User: The target is a HicA-family addiction module toxin from the Terrabacteria group: MVLYAVPYKGKAVTQRDRLIERIRARPPEARFNDVRRLLEEYGWTFKRRKGSHAHFTKPGERTQTVPLVSGRYVKRYILDEIIDRLGLDE

The starting minibinder is: SEEEELRRLLRRGRRDFLEHVAAVRREAANGEISDEDAEELLRRLVRTHKRVRRIYLRRYRRRRR

Computed backbone of the complex, before any changes:
């Protein structure tokens, strides 16, 4: 099943769906709070921030490190990794 | 072309990776993080770089079919 093919089955758009679509659009920068909310929706827990890096954990998964630019933005490069790990690629 | 898009993504990915490495080094030099934490962050950045490269190659192969 191609992930992007699933969204057209439902016309109703939730807040979660809007968040997903904003991140999947791969903006040059996404706000950390949006990325954090998306990760938390998929069972990840924010653990701590070391310098300009936020760390998230999920049982059975390797830690997801999220580098921040200007303390609050996440570059597309990192969004691509997150999208892949969450099964949202495609 | 799909090949040109792959090359663009790989160049941007490398540029972003190097930018993040520089930030970690700067934070360690400024005392914002310990040298031990910086080393761990650098290892994680390398792992991410390798993973994202694989993601881009996988997308390219899918699109060519």
């Amino acid at each position: 099943m191609v992930l992007y093919a699933v969204p057209y089955k439902g016309k109703a758009v939730t807040q979660r769906d809007r968040l997903i679509e904003r991140i999947r659009a791969r903006p040059p920068e996404a706000r950390f709070n949006d990325v954090r909310r998306l990760l938390e929706e998929y069972g990840w827990t924010f653990k701590r921030r070391k310098g300009s890096h936020a760390h998230f954990t999920k049982p059975g998964e390797r830690t997801q490190t999220v580098p921040l630019v200007s303390g609050r933005y996440v570059k597309r490069y990192i969004l691509d990794e997150i999208i892949d790990r969450l099964g949202l690629d495609e | 072309s799909e090949e040109e898009e792959l090359r663009r993504l790989l160049r941007r990915g490398r540029r972003d990776f190097l930018e993040h490495v520089a930030a970690v080094r700067r934070e360690a030099a400024n005392g914002e993080i310990s040298d031990e934490d910086a080393e761990e962050l650098l290892r994680r950045l390398v792992r991410t770089h390798k993973r994202v490269r694989r993601i881009y190659l996988r997308r390219y192969r899918r699109r060519r079919r």

Where does it sit?

Expert: Its two helices cover the target's strands and loops around Lys50, His53 and Pro67, and the target helix bearing Tyr77 and Glu81. All structures and outcomes here come from calculation, not experiment.

User: The first candidate is Thr48Leu. In the binder's second helix, Thr48 touches target Tyr77 and hydrogen-bonds to Glu81. What happens?

Expert: The predicted effect is positive, making this the incumbent, the design that further swaps build on. Leu48 gives up the hydrogen bond but lies against target Pro67, Tyr77, Ile78 and Glu81. This largely nonpolar patch probably suits a longer, oily side chain.

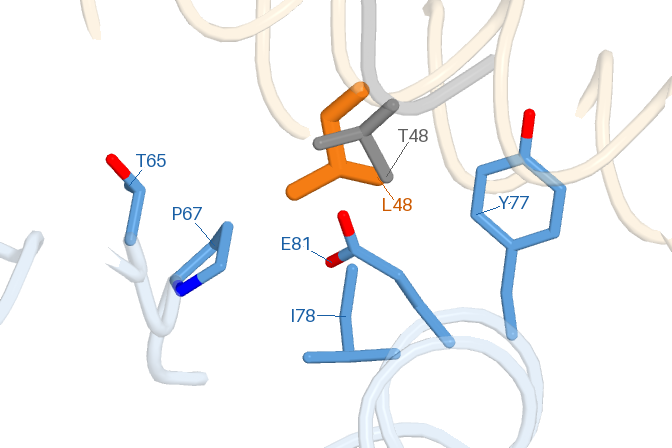
Thr48Leu, with the old side chain gray, the new one orange, and target residues including Pro67, Tyr77 and Ile78 blue. Each close-up shows one of several predicted models, with close polar atoms joined by dashes; the discussion ignores those that don't recur across predictions.

User: What about Asp37Glu + Leu48His + Tyr56Asp? Asp37 forms a salt bridge with target Lys50, Leu48 fills that patch, and Tyr56 hydrogen-bonds to target Asp80.

Expert: It ranks far lower, with no reliable placement on the target. Polar histidine may suit the patch poorly, and Asp56 may repel target Asp80, but their effects cannot be separated.

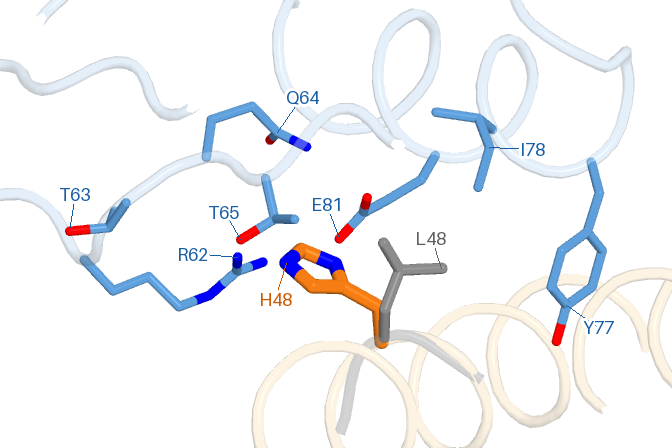
Leu48His overlaid on the incumbent's pose, near target Tyr77, Ile78 and Glu81.

User: And Leu48Phe alone, replacing the leucine against target Pro67 and Ile78?

Expert: The calculation strongly disfavors it and finds no convincing complex. Phenylalanine is also nonpolar, so its bulk or rigid shape is the likely problem.

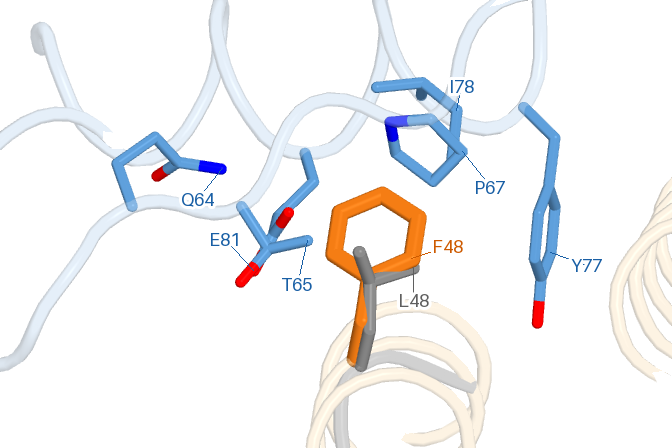
Leu48Phe overlaid on the incumbent's pose, near target Pro67 and Ile78.

User: How does Asp37Glu + Leu48Ala + Ile55Met fare? Besides the Lys50 partner and the leucine, it changes Ile55, which rests on target Glu81 and Asp84.

Expert: It is predicted to be very damaging. Glu37 keeps the salt bridge and Met55 meets target Asp80 and Asp84, but Ala48 only grazes target Tyr77 and Glu81. Binder Arg58 and Arg59 also lose bridges to target Asp84 and Asp80. An underfilled patch is a plausible cause, though not an isolated one.

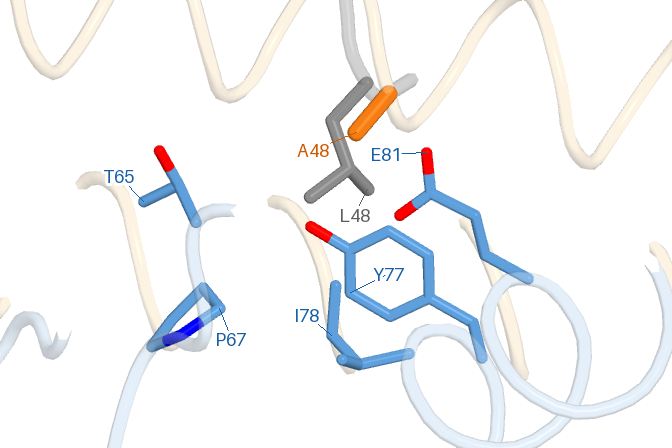
Leu48Ala beside target Pro67, Tyr77, Ile78 and Glu81.

User: Next is Leu41Ser + Arg44Glu + Val52Ala. Leu41 touches target Lys50 and His53, Arg44 target His55 and Thr63, and Val52 target Tyr77 and Glu81.

Expert: This ranks higher, and all three swaps join the incumbent. Glu44 hydrogen-bonds to target His53 and His55 and touches Thr65, while Ser41 stays on target His53 and Ala52 on target Tyr77. An acid may suit this histidine-bearing surface better than arginine, but no single swap can take the credit.

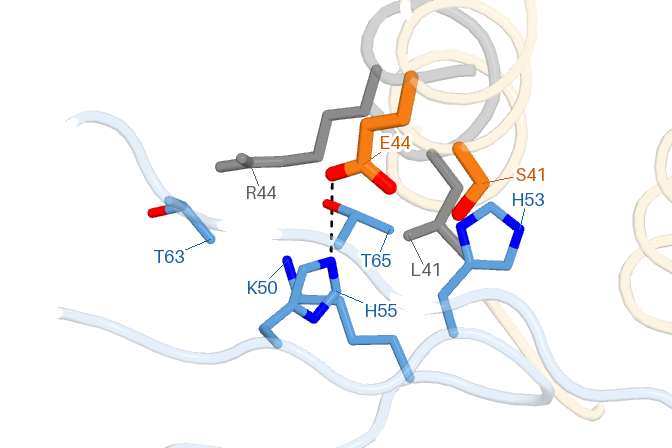
Arg44Glu and Leu41Ser beside target His53, His55 and Thr65.

User: What of Glu27Pro + Ser41Ala + Glu44Asp? Glu27 lies against target Gly51 and hydrogen-bonds to Ser52, while the other two contact the histidines.

Expert: The predicted effect is strongly negative. Pro27 makes no lasting contact, Ala41 still meets target His53, and Asp44 trades the histidines for a hydrogen bond to target Thr65. Proline cannot replace glutamate's hydrogen bonds and may also distort the binder's first helix.

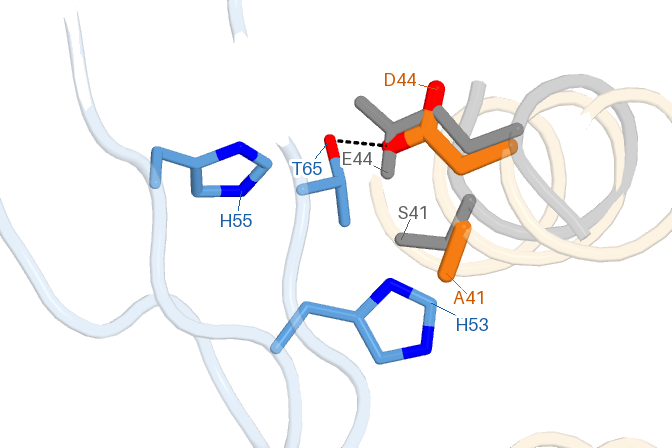
Glu44Asp and Ser41Ala beside target His53, His55 and Thr65.

User: Consider His20Asn + Ala23Phe + Arg59Glu. His20 touches target Pro67, Lys75 and Tyr77, and Ala23 grazes target Ser52. Arg59 bridges to target Asp80 and Asp89, near Arg26.

Expert: The calculation favors the set, which becomes the incumbent. Asn20 retains histidine's hydrogen bond to target Tyr77, Phe23 reaches target Val69 and Ser70, and Glu59 has no stable partner. Added packing or less repulsion from target Arg26 could contribute, but this candidate cannot tell which.

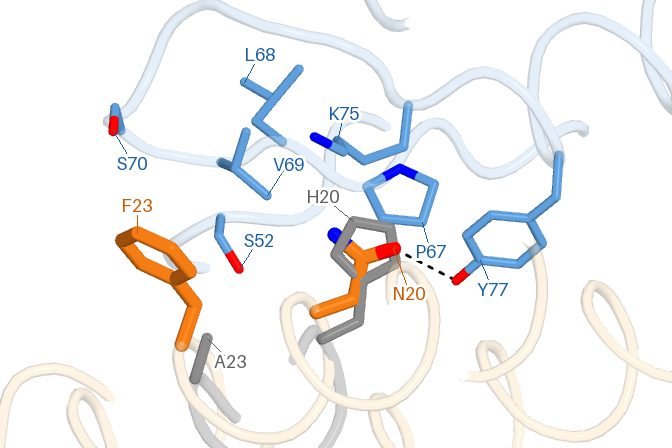
His20Asn and Ala23Phe beside target Val69, Ser70 and Tyr77.

User: And Leu9Phe + Phe17Leu + Glu27Ser? The old residues respectively skim target Arg76, rest on Tyr77 and hydrogen-bond to Ser52.

Expert: It ranks much lower and yields no trustworthy pose. Serine may be too short to reach the target loop, and leucine may cover target Tyr77 less well.

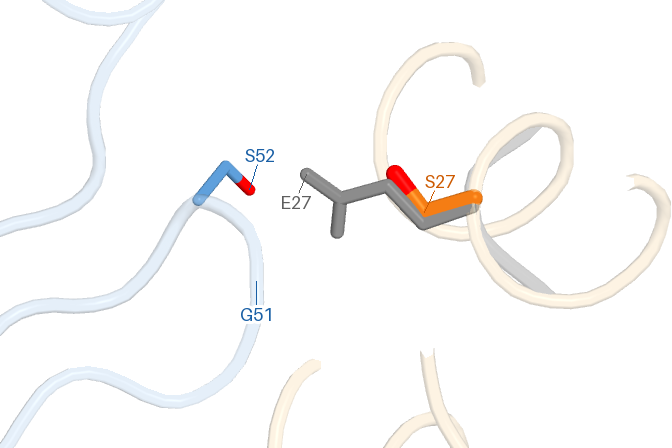
Glu27Ser overlaid on the incumbent's pose, near target Gly51 and Ser52.

User: What does Phe23Leu do to the ring's contact with target Val69 and Ser70?

Expert: The predicted effect is neutral, so the incumbent stays. Leu23 touches target Ser52 instead, suggesting that the ring's contacts are dispensable. Binder Glu44 also shifts from the histidines to target Arg62 and Thr65.

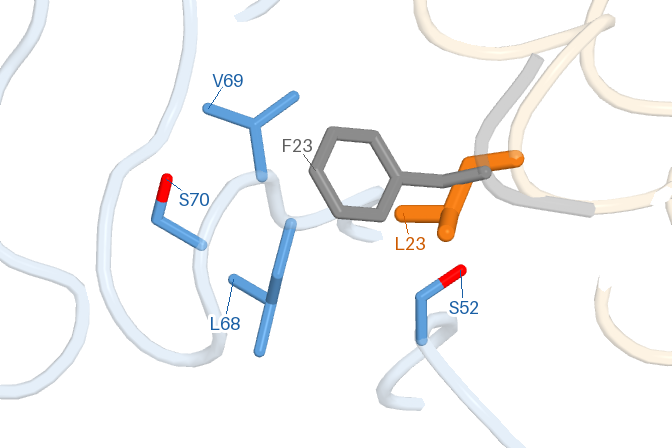
Phe23Leu beside target Ser52, Val69 and Ser70.

User: And Phe23Tyr, at that same contact?

Expert: It ranks about level and is not kept. Tyr23 preserves the packing and adds hydrogen bonding to target Ser70, which perhaps only replaces bonding to water.

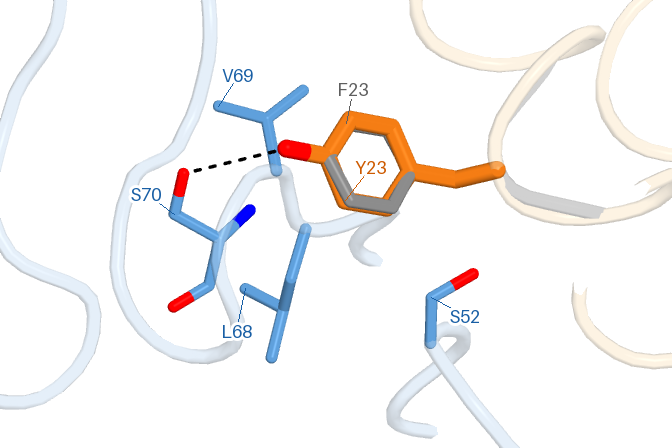
Phe23Tyr beside target Val69 and Ser70.

User: How about Leu9His + Ser41Glu + Leu45Phe? Leu9 skims target Arg76, Ser41 touches target His53, and Leu45 sits against target His53 and Pro67.

Expert: This is heavily disfavored by the calculation, leaving no dependable structure to inspect. Two larger side chains may crowd target His53.

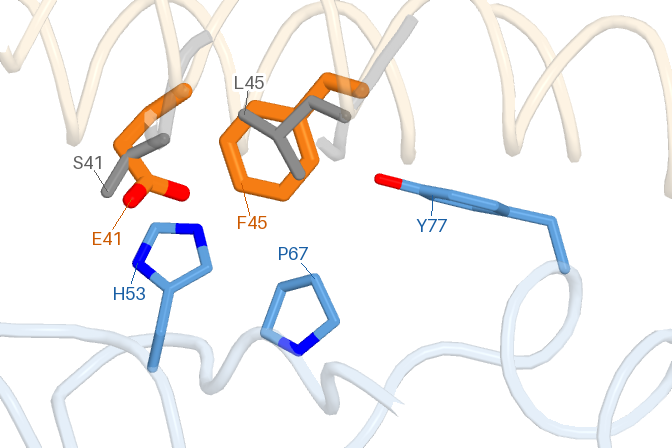
Leu45Phe and Ser41Glu overlaid on the incumbent's pose, near target His53 and Pro67.

User: Glu27Asp shortens the acid that meets target Gly51 and Ser52. What follows?

Expert: It is predicted to be tolerated, without displacing the incumbent. Asp27 still hydrogen-bonds to the backbone and side chain of target Ser52, so the carboxylate seems to matter more than its exact reach.

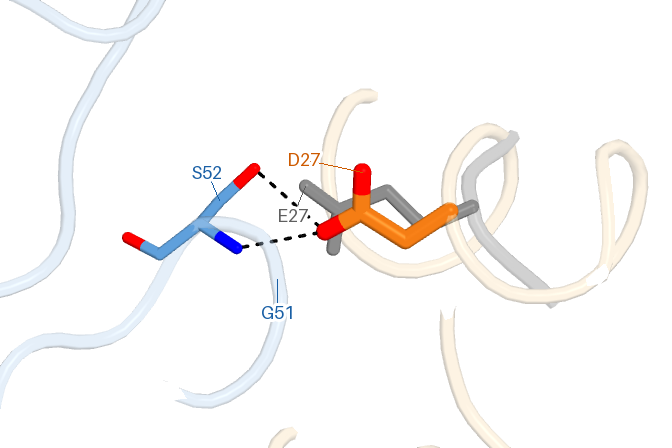
Glu27Asp beside target Gly51 and Ser52.

User: What about His49Ala? In the incumbent, His49 only brushes target Tyr77.

Expert: The ranking hardly moves, and His49 stays. Alanine makes similarly faint contact, suggesting a minor role for this position. Binder Glu44 again exchanges its histidine hydrogen bonds for one to target Thr65, at no apparent cost.

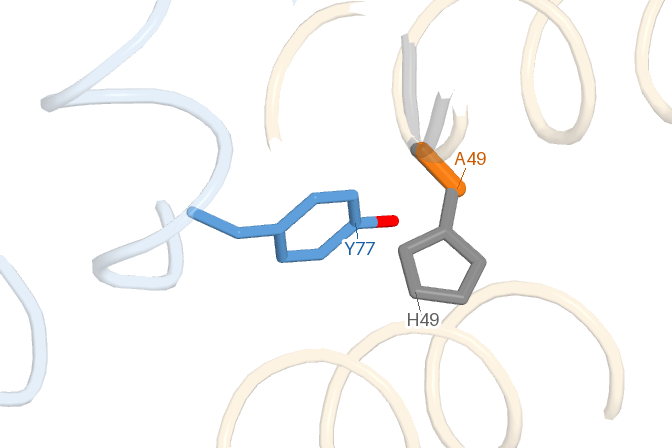
His49Ala beside target Tyr77.

User: Next is Glu19Gln + Glu27Thr + Arg51Glu. Glu19 pairs with target Lys75, Glu27 bonds to target Ser52, and Arg51 pairs with target Glu81, near Arg62 and Arg85.

Expert: The predicted effect is sharply negative, and the binder's placement becomes uncertain. Removing those charge pairs and the carboxylate at the loop could each hurt, as could putting an acid beside target Glu81.

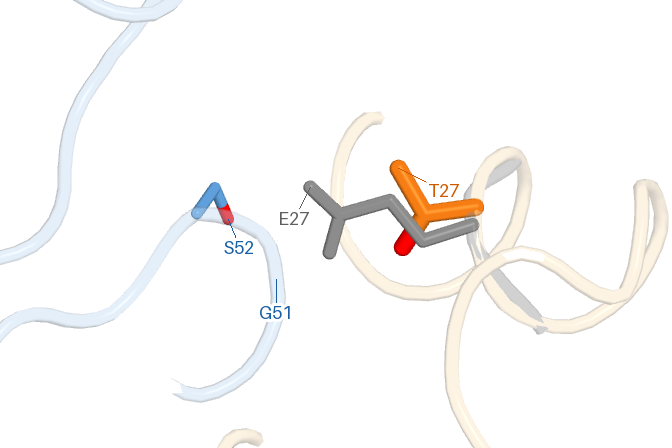
Glu27Thr overlaid on the incumbent's pose, near target Gly51 and Ser52.

User: Phe23Ala takes the ring off target Val69 and Ser70, restoring the starting residue. How does it compare?

Expert: It ranks about the same, leaving the incumbent in place. Ala23 merely grazes target Ser52 and Leu68. The gain that arrives with Phe23 therefore probably owes more to His20Asn, Arg59Glu or both.

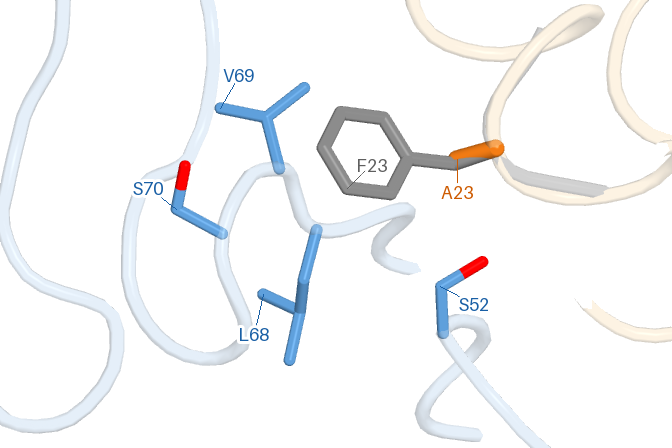
Phe23Ala beside target Ser52, Leu68, Val69 and Ser70.

User: And Asp16Met + Phe23Ala + Asp37Glu? Asp16 bridges to target Lys75 and touches Tyr77, Phe23 covers target Val69 and Ser70, and Asp37 pairs with target Lys50.

Expert: The combination is predicted to be severely damaging, with no credible pose. Phe23Ala is neutral alone and Glu37 can keep its bridge, so suspicion falls on losing Asp16. Still, Asp37Glu appears only in much poorer candidates and cannot be cleared.

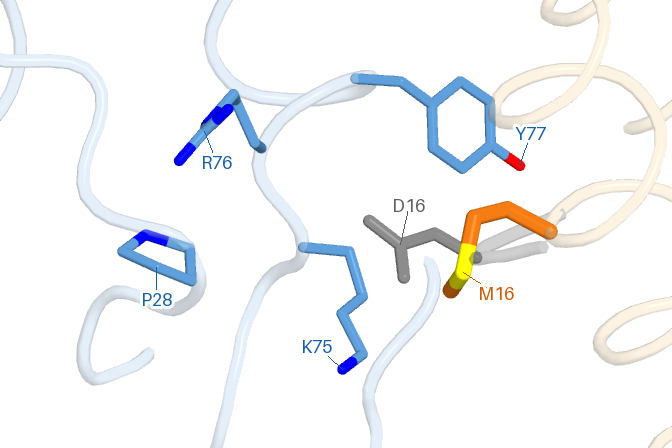
Asp16Met beside target Lys75, Arg76 and Tyr77.

User: What of Arg12Lys + Asp16Asn + Asn20Asp? Arg12 lies near the like-charged target Arg76, Asp16 pairs with target Lys75, and Asn20 hydrogen-bonds to target Tyr77.

Expert: It ranks far lower, and no reliable complex emerges. Net charge is unchanged, so the acid's location may matter: Asn16 cannot form a salt bridge, and Asp20 may be costly to shield from water. Neither swap is examined alone.

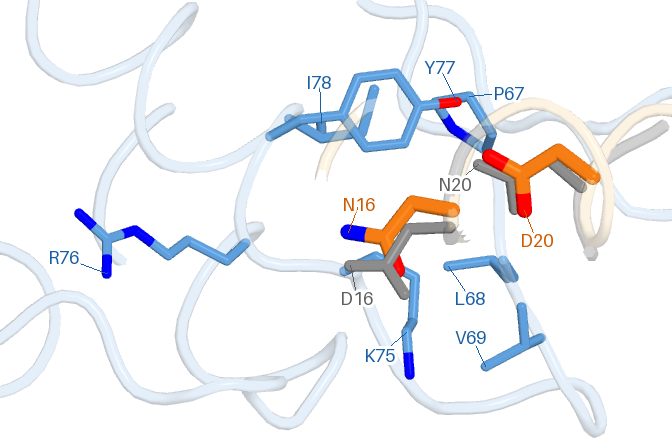
Asn20Asp and Asp16Asn overlaid on the incumbent's pose, near target Lys75 and Tyr77.

User: Which design ranks highest overall?

Expert: The incumbent carrying Thr48Leu, Leu41Ser + Arg44Glu + Val52Ala and His20Asn + Ala23Phe + Arg59Glu. It ranks far higher than the start, with a confidently predicted interface.

Its sequence is: SEEEELRRLLRRGRRDFLENVAFVRREAANGEISDEDAEESLRELVRLHKRARRIYLREYRRRRR

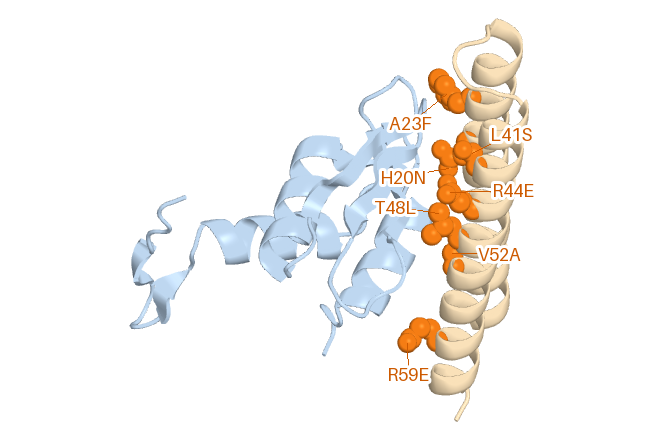
The final complex, with the target pale blue, the binder pale orange and side chains changed from the start as orange spheres.

User: What does this target want from a binder?

Expert: Most clearly, the predictions favor a medium-sized nonpolar side chain at binder position 48, against target Pro67 and Ile78: leucine outranks both threonine and phenylalanine. Evidence from combined swaps points to an acid of either length at 27 for target Ser52, acids at 16 and 19 for target Lys75, and arginine at 51 for target Glu81.

The favored design also sets Phe17, neutral Asn20 and small Ala52 against target Tyr77, gathers Ser41, Glu44 and Leu45 around target His53, and bonds Tyr56 to target Asp80, though their individual worth is unresolved. Binder position 23 accepts varied side chains, and 49 tolerates alanine.

The predictions argue against phenylalanine at 48 and, less directly, against tiny or polar residues there, extra bulk at 41 and 45, and removing the acids at 16, 19 and 27.